Mutating a nanobody against the FAD assembly factor SdhE

The target is SdhE from Hyphomicrobiales: MTSSQANLETARKRLTWRASHRGTRELDLVVGGFVRARATAMTVGEIAELEELLELPDDLLQAWLTKSAAVPPEQDSALLQDLLSYRP

The starting binder is a 121-residue nanobody: EVQLVESGGGLVQPGGSLRLSCAASGRTFDIDFYGWFRQAPGKGRELVASIEADDDDTYYPDSVEGRFTISRDNAKRMVYLQMNSLRAEDTAVYYCAAVRIDGLVIEEEYWGQGTQVTVSS

Here is the predicted structure of the unmutated complex.
């Protein structure tokens, strides 16, 4: 259809690379694994949303993952809940 | 095998600029991306710029968009990061990296030794 599919494959590869380098082993496994498992089926919007989530501090994402902090309603999304529930 | 060597780090005041360089050598024909990651103390490495090896398409996260520019000189096998409008939170060790990704699997990944960038008033 468009060059968007070539750009989408590139974006998926880039997301995989970025997601594999987080600040803790738990984040590497969950975030990297989530991307590897789900990126082929993600829309352009979901990829963009996940890239924004990866800009958040790793200690915040870790706190959400371990449930030592609650996700504020304004940051909660279906994609974030899918990520936080992912088991590698 | 790919070898990467960074240079250009240093101390700079907020609002200042630095240009990092990365010399690439070895077998580079299969590389998908070159990129710059940074790592602040106690943090993980975060991607701050990438460039697709085949068509020079670039990517930046929101935290550096508009301030950082990645570029390449293929004849010299160099990768550059121009950093403008630097802020204290940009303080980190910056690493040049190269990756080959097949499907969604990192097949080969190469890193330089890192170069320190310190932004301090």
């Amino acid at each position: 259809m468009t060059s968007s599919q070539a750009n989408l494959e590139t974006a998926r590869k880039r997301l995989t690379w970025r997601a594999s380098h987080r600040g803790t082993r738990e984040l590497d496994l969950v975030v990297g694994g989530f991307v590897r498992a789900r990126a082929t089926a993600m829309t352009v919007g979901e990829i963009a949303e996940l890239e924004e989530l990866l800009e958040l501090p790793d200690d915040l994402l870790q706190a959400w993952l371990t449930k030592s902090a609650a996700v504020p309603p304004e940051q909660d999304s279906a994609l974030l809940q899918d990520l936080l529930s992912y088991r590698p | 095998e790919v070898q990467l060597v960074e240079s250009g780090g240093g101390l700079v005041q907020p609002g200042g600029s630095l240009r990092l360089s990365c010399a690439a050598s070895g077998r580079t024909f299969d590389i998908d991306f070159y990129g710059w990651f940074r790592q602040a103390p106690g943090k993980g490495r975060e991607l701050v710029a990438s460039i697709e090896a085949d068509d020079d398409d670039t990517y930046y996260p929101d935290s550096v968009e508009g301030r950082f520019t990645i570029s390449r000189d293929n004849a010299k096998r160099m990768v550059y990061l121009q950093m403008n409008s630097l802020r204290a939170e940009d303080t980190a060790v910056y690493y040049c990296a190269a990756v080959r990704i097949d499907g969604l699997v990192i097949e080969e990944e190469y890193w330089g030794q890192g170069t320190q960038v310190t932004v301090s008033s």

Numbering is sequential along each chain, with no antibody scheme applied. The site centers on a target helix bearing Thr10, Lys13, Arg14, Trp17 and Arg18, and on His21 in the following loop. At the start, the binder's Phe33, Phe37, Ala97, Val99 and Ile106 surround the Trp17 indole, while its CDR2 reaches Thr10 and both arginines.

Every structure and binding effect described here is computed, not measured. Each design is made from the template, the best sequence so far, and compared with it.

1. If we change Phe33 to Leu, Gly35 to Arg and Ile101 to Val, the binder is predicted to bind much less strongly. No reliable pose emerges. In the template, Phe33 spans the target's Thr10, Lys13, Arg14 and Trp17, and Ile101 rests on Lys13. Both shrink, while a long, charged side chain replaces a glycine beside Trp17, so lost packing and crowding are both plausible.

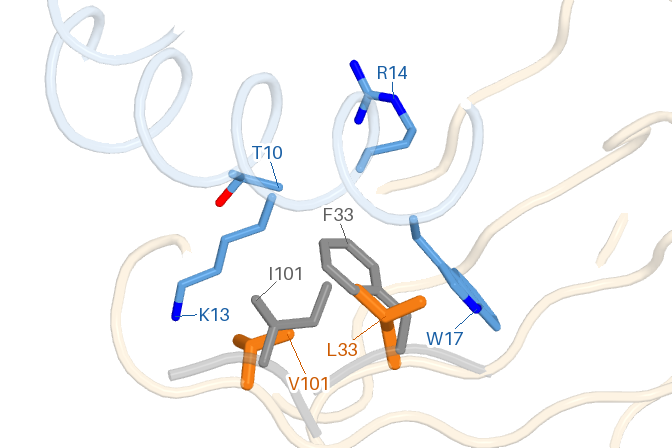
Phe33 to Leu and Ile101 to Val, overlaid on the template's pose near target Thr10, Lys13, Arg14 and Trp17, with old side chains gray, new ones orange and target residues blue. In every panel, a dashed line is a polar contact in that particular model; the text follows the consensus of the predictions, so the two can differ.

2. Glu52 to Leu, Ala97 to Met and Ala98 to Trp, set against the template: weaker predicted binding. The complex cannot be placed with confidence. Leucine cannot keep the hydrogen bond from the binder's Glu52 to target Thr10, and the two alanines at the base of CDR3, close to target Trp17, may have little room to grow.

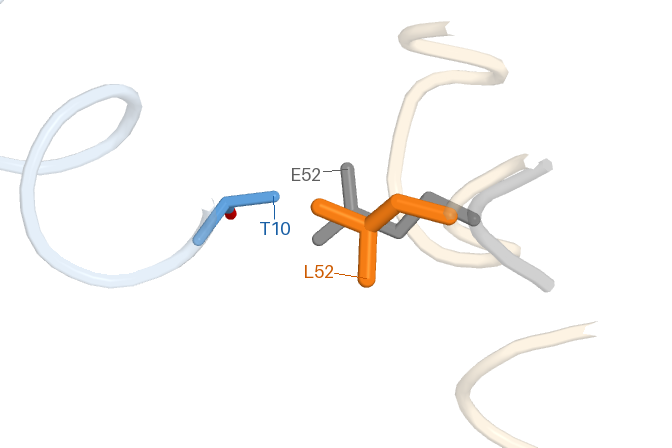
Glu52 to Leu, overlaid on the template's pose beside target Thr10.

3. After Asp32 to Tyr, Ala98 to Pro and Leu104 to Val, modelled binding deteriorates sharply. There is no dependable pose to inspect. Tyrosine gives up the charge that pairs Asp32 with target Lys13, valine has less reach than the leucine lying on target Arg12, and proline could distort the strand entering CDR3.

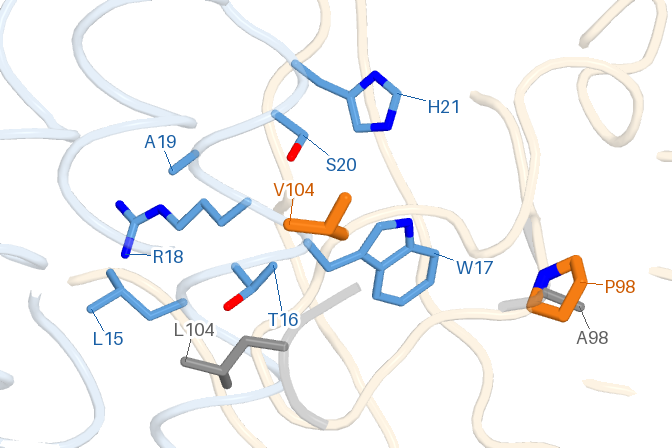
Leu104 to Val and Ala98 to Pro, overlaid on the template's pose, with target Leu15 through His21.

4. Where Tyr59 becomes Trp, Val99 becomes Leu and Arg100 becomes Val, predicted affinity climbs steeply. Tyr59 lay against target Arg14 and hydrogen-bonded to Arg18; Trp59 packs against both, and a broad indole is a natural partner for arginine. Leu99 stays on target Trp17 with a longer side chain. Position 100 makes no lasting contact either way, though removing a positive charge may suit this basic helix. The binder's Leu104 picks up Lys13 and Thr40, while Asp32 loses its salt bridge. Credit cannot be divided, and all three mutations enter the new template.

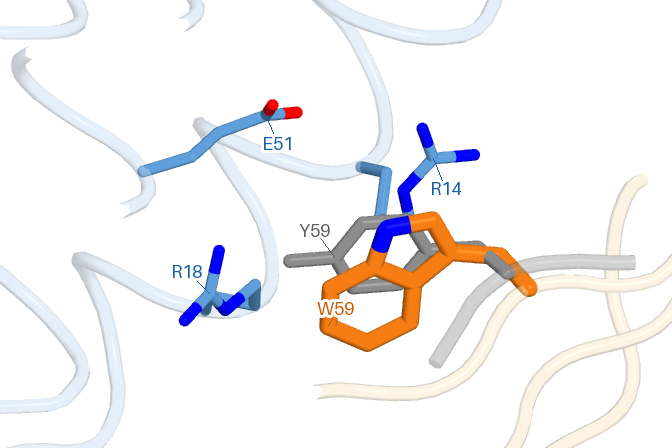
Tyr59 to Trp, with target Arg14, Arg18 and Glu51.

5. The variant with Phe33 to Leu, Asp55 to Ser and Glu107 to Arg underperforms the template in predicted binding. Leu33 keeps the target's Lys13 and Trp17 but no longer reaches Thr10, and the binder's Leu47 leaves Trp17. Positions 55 and 107 hold no steady contact before or after. Those two mutations do make the binder more positive, which could count against it near so many basic residues.

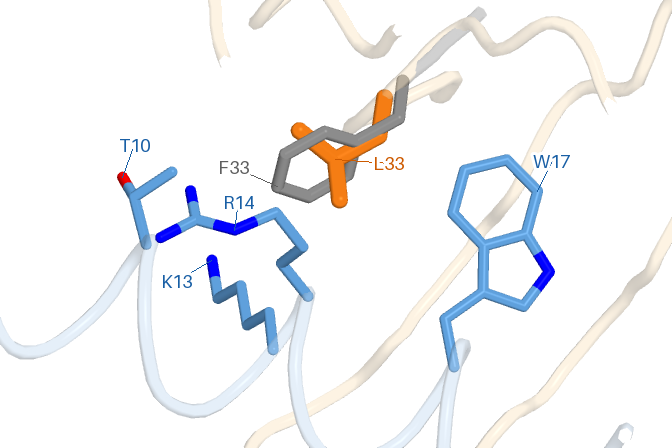
Phe33 to Leu, with target Thr10, Lys13, Arg14 and Trp17.

6. Carrying Gly35 to Phe, Gly103 to Arg and Leu104 to Pro, the nanobody is expected to be a far weaker binder. No convincing pose is found. The template's Leu104 lies against the target's Arg12, Lys13, Ala39 and Thr40, a spread that proline is unlikely to cover. Phe35 adds bulk next to Trp17, and Arg103 would put a positive charge near Lys13.

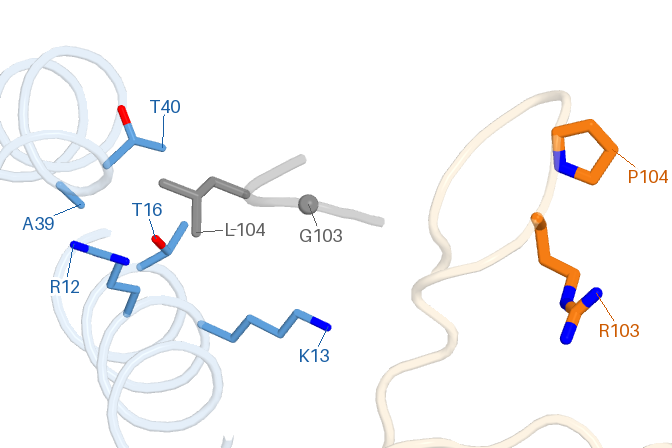
Leu104 to Pro and Gly103 to Arg, overlaid on the template's pose near target Arg12, Lys13, Thr16, Ala39 and Thr40.

7. If Trp59 goes to Asp, Leu104 to Asp and Glu109 to Tyr, computed binding is much weaker. The pose is too uncertain to read. Aspartates might seem apt beside the target's arginines, but they replace large nonpolar surfaces that were packed against those side chains. The carboxylate of the binder's Glu109, which hydrogen-bonded to target Trp17 and His21, also disappears.

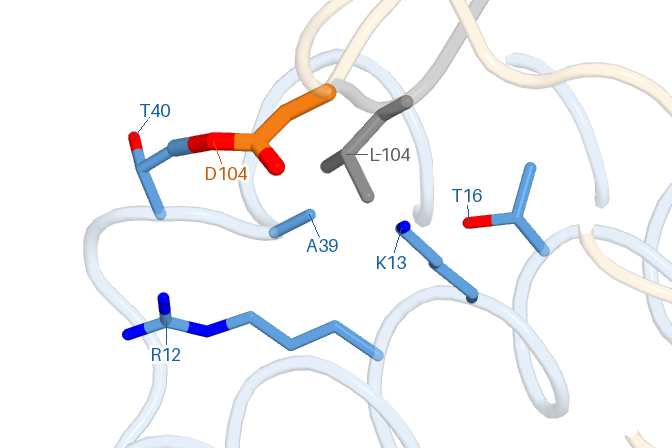
Leu104 to Asp, with target Arg12, Lys13, Thr16, Ala39 and Thr40.

8. Glu52 to Asp, Leu99 to Ile and Leu104 to Ile, compared with the template: weaker in the prediction. The shorter Asp52 only grazes target Thr10, without the hydrogen bond. Ile99 remains on Trp17, but Ile104 trades the target's Arg12, Lys13 and Ala39 for Thr16 and Arg36, keeping Thr40. Branching closer to the backbone seems to change how this side chain sits, even at equal size.

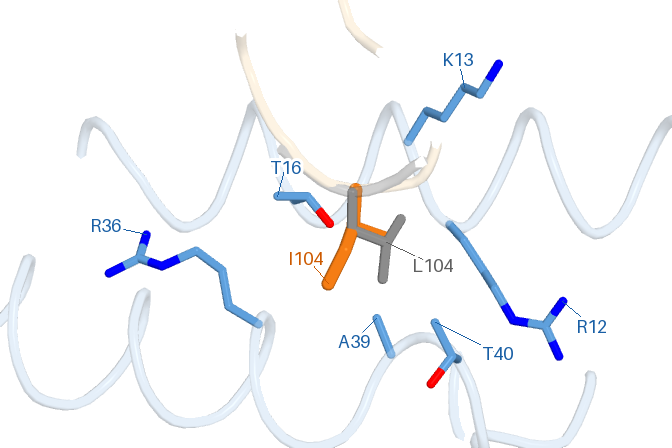
Leu104 to Ile, with target Arg12, Lys13, Thr16, Arg36, Ala39 and Thr40.

9. Following Gly35 to Glu, Ser50 to Val, Gly103 to Asn and Leu104 to Thr, predicted binding falls a long way. No trustworthy complex results. The first three positions only brushed the target's Trp17, Arg14 and Lys13, respectively, and each gains bulk. Threonine offers a short, polar side chain where Leu104 bridged two target helices.

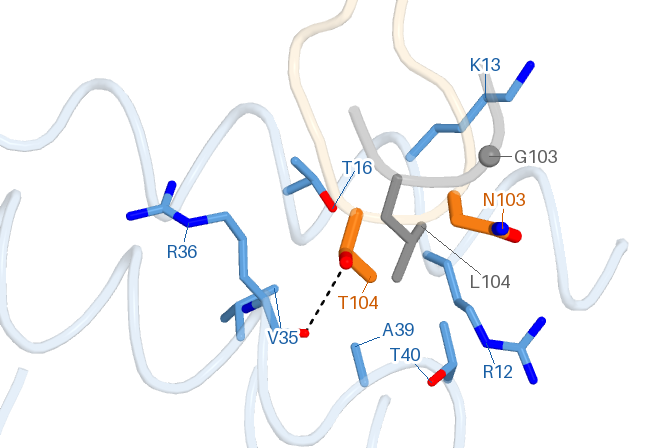
Leu104 to Thr and Gly103 to Asn, with target Arg12, Lys13, Thr16, Val35, Arg36, Ala39 and Thr40.

10. Where we make Gly35 to Asn, Glu52 to Asp, Asp55 to Tyr and Leu104 to Thr, expected affinity drops heavily. Again the pose is unresolved. Asp55 had no stable contact to lose, whereas Glu52 bonded to target Thr10. Like design 9, this one combines a side chain at 35 with Thr104, which casts suspicion on that pair without separating them.

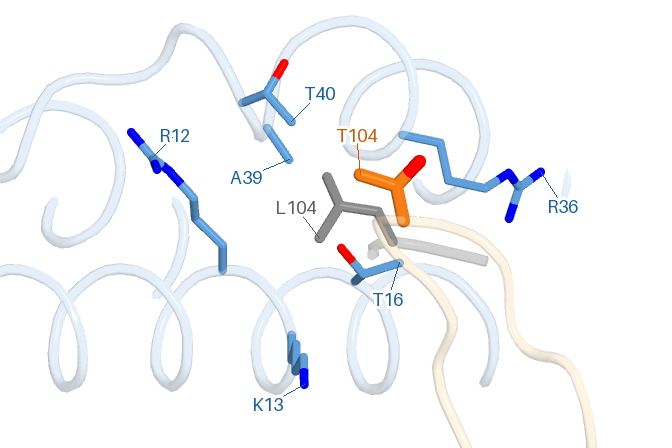
Leu104 to Thr, with target Arg12, Lys13, Thr16, Arg36, Ala39 and Thr40.

11. With Asp55 to Leu, Leu99 to Phe and Leu104 to Tyr, the variant's modelled binding falls far short of the template's. Locally the rings look productive: Phe99 touches target His21 as well as Trp17, and Tyr104 keeps the leucine's partners while hydrogen-bonding to Glu9. Leu55 stays clear of the target. Elsewhere, however, the binder's Glu52 loses its bond to Thr10, Ala97 leaves Trp17 and Ile106 leaves Thr16. The larger rings may gain their contacts by displacing others.

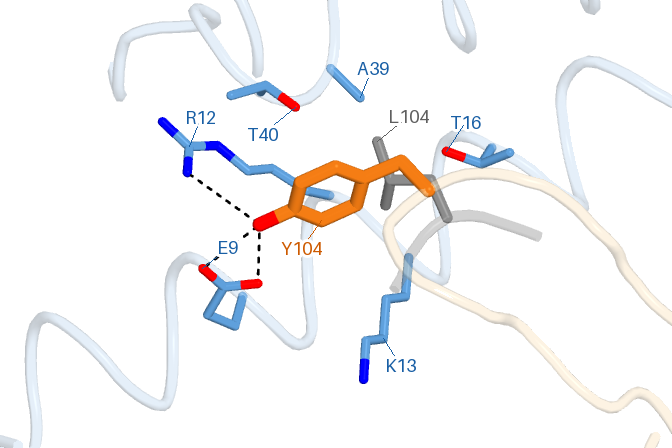
Leu104 to Tyr, with target Glu9, Arg12, Lys13, Thr16, Ala39 and Thr40.

12. Carrying Phe33 to Leu, Tyr34 to Val, Glu52 to Asp and Asp55 to Ser, the nanobody is predicted to be a stronger binder. Leu33 exchanges target Thr10 for Arg14 while keeping Lys13 and Trp17. Asp52 holds the hydrogen bond to Thr10 this time, and the binder's Asp32 regains its salt bridge with Lys13. Val34, like the tyrosine, merely skims Trp17, and Ser55 makes no steady contact. Three of these mutations appeared in designs that lost ground, so either Val34 or the combination presumably matters. All four pass into the new template.

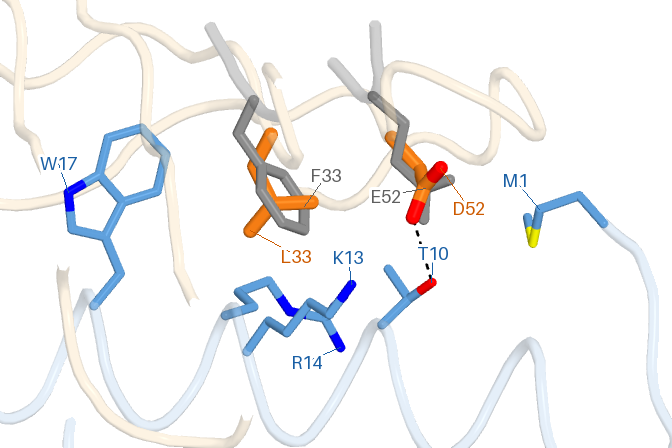
Phe33 to Leu and Glu52 to Asp, with target Met1, Thr10, Lys13, Arg14 and Trp17.

13. If we change Leu33 to Phe, Trp59 to Tyr and Leu99 to Ala, the binder should, by prediction, hold the target far less strongly. Phe33 recovers target Thr10 and Tyr59 its hydrogen bond to Arg18, so those contacts alone do not explain the result. Ala99 still touches Trp17 but offers much less surface, and the binder's Ile101 and Ile106 both leave Thr16, suggesting that CDR3 shifts.

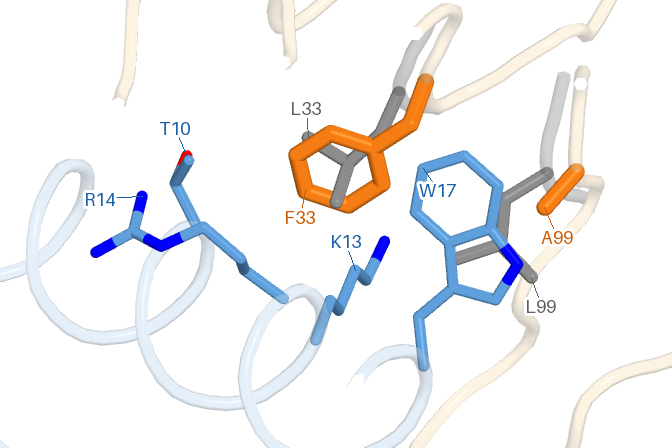
Leu33 to Phe and Leu99 to Ala, with target Thr10, Lys13, Arg14 and Trp17.

14. Gly35 to Val, Trp59 to Gln, Leu99 to Met and Leu104 to Met, versus the template: much weaker computed binding. Val35 now presses on target Trp17, while the binder's Leu33 loses Trp17 and Arg14, and Phe37 loses His21. Filling the space over the glycine may push its neighbors away. Gln59 hydrogen-bonds to Arg14 but abandons Arg18. Met99 keeps Trp17, and Met104 swaps the target's Arg36 for Leu15 and Val35.

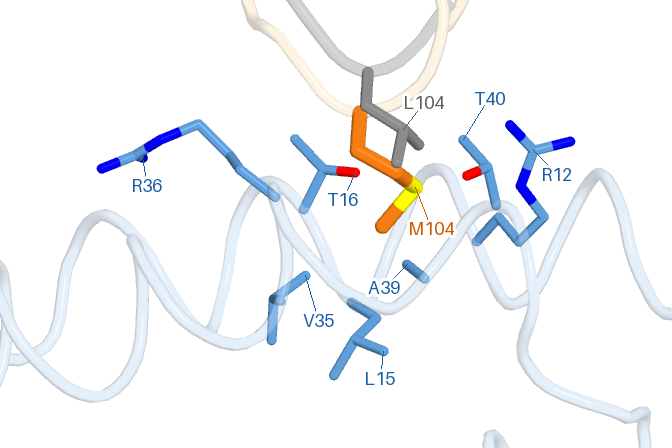
Leu104 to Met, with target Arg12, Leu15, Thr16, Val35, Arg36, Ala39 and Thr40.

15. After Asp32 to Asn, Asp54 to Ser and Gly103 to Asp, predicted binding remains comparable. Asn32 gives up the salt bridge and scarcely reaches target Lys13, which the binder's Leu104 now contacts. Positions 54 and 103 have no persistent partner in either form. The salt bridge looks dispensable, at least in this combination, and the template is unchanged.

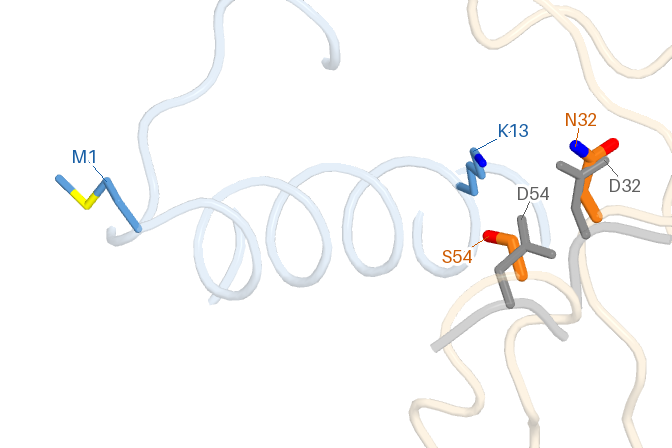
Asp32 to Asn and Asp54 to Ser, with target Met1 and Lys13.

16. Where Leu33 goes to Phe, Asp54 to Ser, Trp59 to Tyr and Gly103 to Asp, modelled affinity drops steeply. Ser54 and Asp103, still away from the target, were tolerated in design 15, which points toward the two reversions shared with design 13. Phe33 again adds target Thr10 and Tyr59 bonds to Arg18, while the binder's Asp32 loses its salt bridge and Asp62 stops packing against target Glu55. Leu33 and Trp59 together appear to fit this template better, whatever bonds the originals offer.

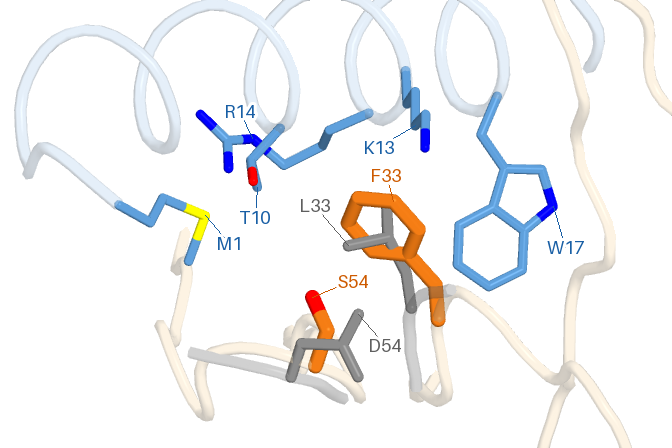
Leu33 to Phe and Asp54 to Ser, with target Met1, Thr10, Lys13, Arg14 and Trp17.

17. The variant with Asp32 to Glu, Leu33 to Thr, Ser55 to Asp and Ile101 to Asp trails the template badly in predicted binding. Glu32 preserves the salt bridge to target Lys13, and position 55 remains out of contact. Thr33, however, retains only Trp17, and Asp101 lets go of Lys13 and Thr16. Added negative charge apparently cannot replace nonpolar packing along the stems of Lys13 and Arg14.

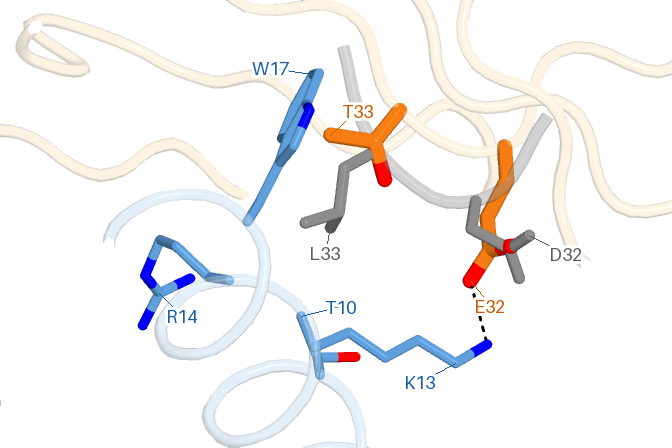
Leu33 to Thr and Asp32 to Glu, with target Thr10, Lys13, Arg14 and Trp17.

18. Carrying Ala98 to Gly, Leu99 to Val, Ile101 to Gln and Glu109 to Met, the nanobody is probably a much weaker binder, as modelled. Met109 lies against target Trp17 and His21 but cannot keep the glutamate's hydrogen bond to the histidine, which the binder's Phe37 also leaves. Gln101 bonds to the backbone of target Lys13 yet loses Thr16. Val99 meets Trp17 with a smaller side chain, and Gly98 may loosen the base of CDR3.

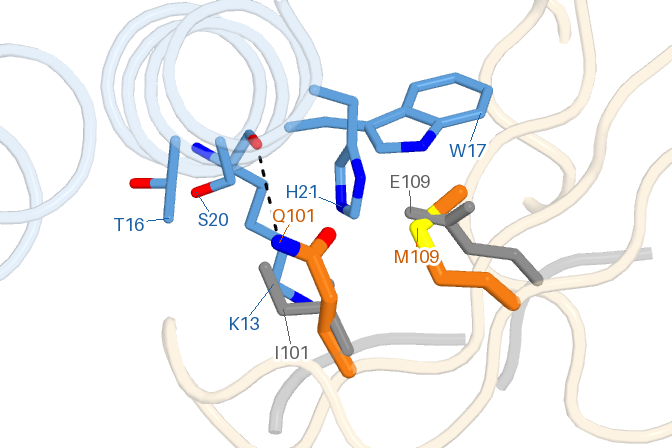
Glu109 to Met and Ile101 to Gln, with target Lys13, Thr16, Trp17, Ser20 and His21.

19. If we make Gly35 to Asp, Asp57 to Tyr, Ala97 to Pro and Leu104 to Gln, predicted binding is far weaker. No credible pose remains. Asp57 was only marginally near target Asn7. The other mutations could bury a charge beside Trp17, strain the backbone where Ala97 supports that ring, and put a polar amide where leucine met the target's Arg12, Arg36 and Ala39.

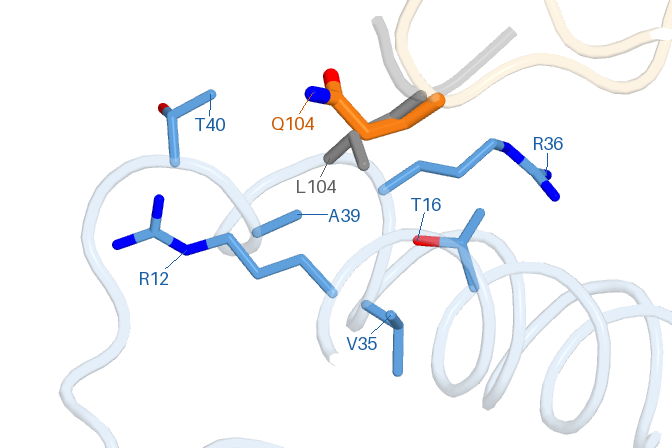
Leu104 to Gln, with target Arg12, Thr16, Val35, Arg36, Ala39 and Thr40.

The best overall is design 12, predicted to bind far more strongly than the start, with a moderately confident interface. It carries Leu33, Val34, Asp52, Ser55, Trp59, Leu99 and Val100.

Its sequence is: EVQLVESGGGLVQPGGSLRLSCAASGRTFDIDLVGWFRQAPGKGRELVASIDADSDDTWYPDSVEGRFTISRDNAKRMVYLQMNSLRAEDTAVYYCAALVIDGLVIEEEYWGQGTQVTVSS

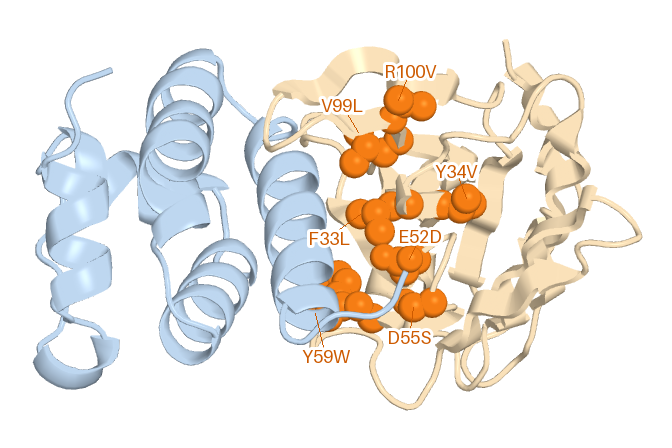
The final complex, with the target pale blue, the binder pale orange and side chains that differ from the start as orange spheres.

The predictions favor a close, mostly nonpolar fit around the target's Trp17, supplied by the binder's Leu33, Phe37, Ala97 and Leu99, with glycine left at 35. They favor tryptophan at binder position 59, across Arg14 and Arg18, and aliphatic side chains in CDR3: Ile101 on Lys13 and Thr16, Ile106 on Thr16, and Leu104 against Arg12, Arg36 and Ala39. At the edges, they favor acidic binder residues at 52 and 109, hydrogen-bonding to Thr10 and His21, with Trp111 also against His21. The salt bridge from binder position 32 seems optional.

Every design that replaces Gly35, Ala97, Ala98, Ile101 or Leu104 is predicted to be worse, although mutations always come in groups and no single one is proven responsible. The things to avoid, on these predictions, are crowding Trp17, putting proline in CDR3, and trading nonpolar packing for polar or acidic groups simply because the target helix is basic.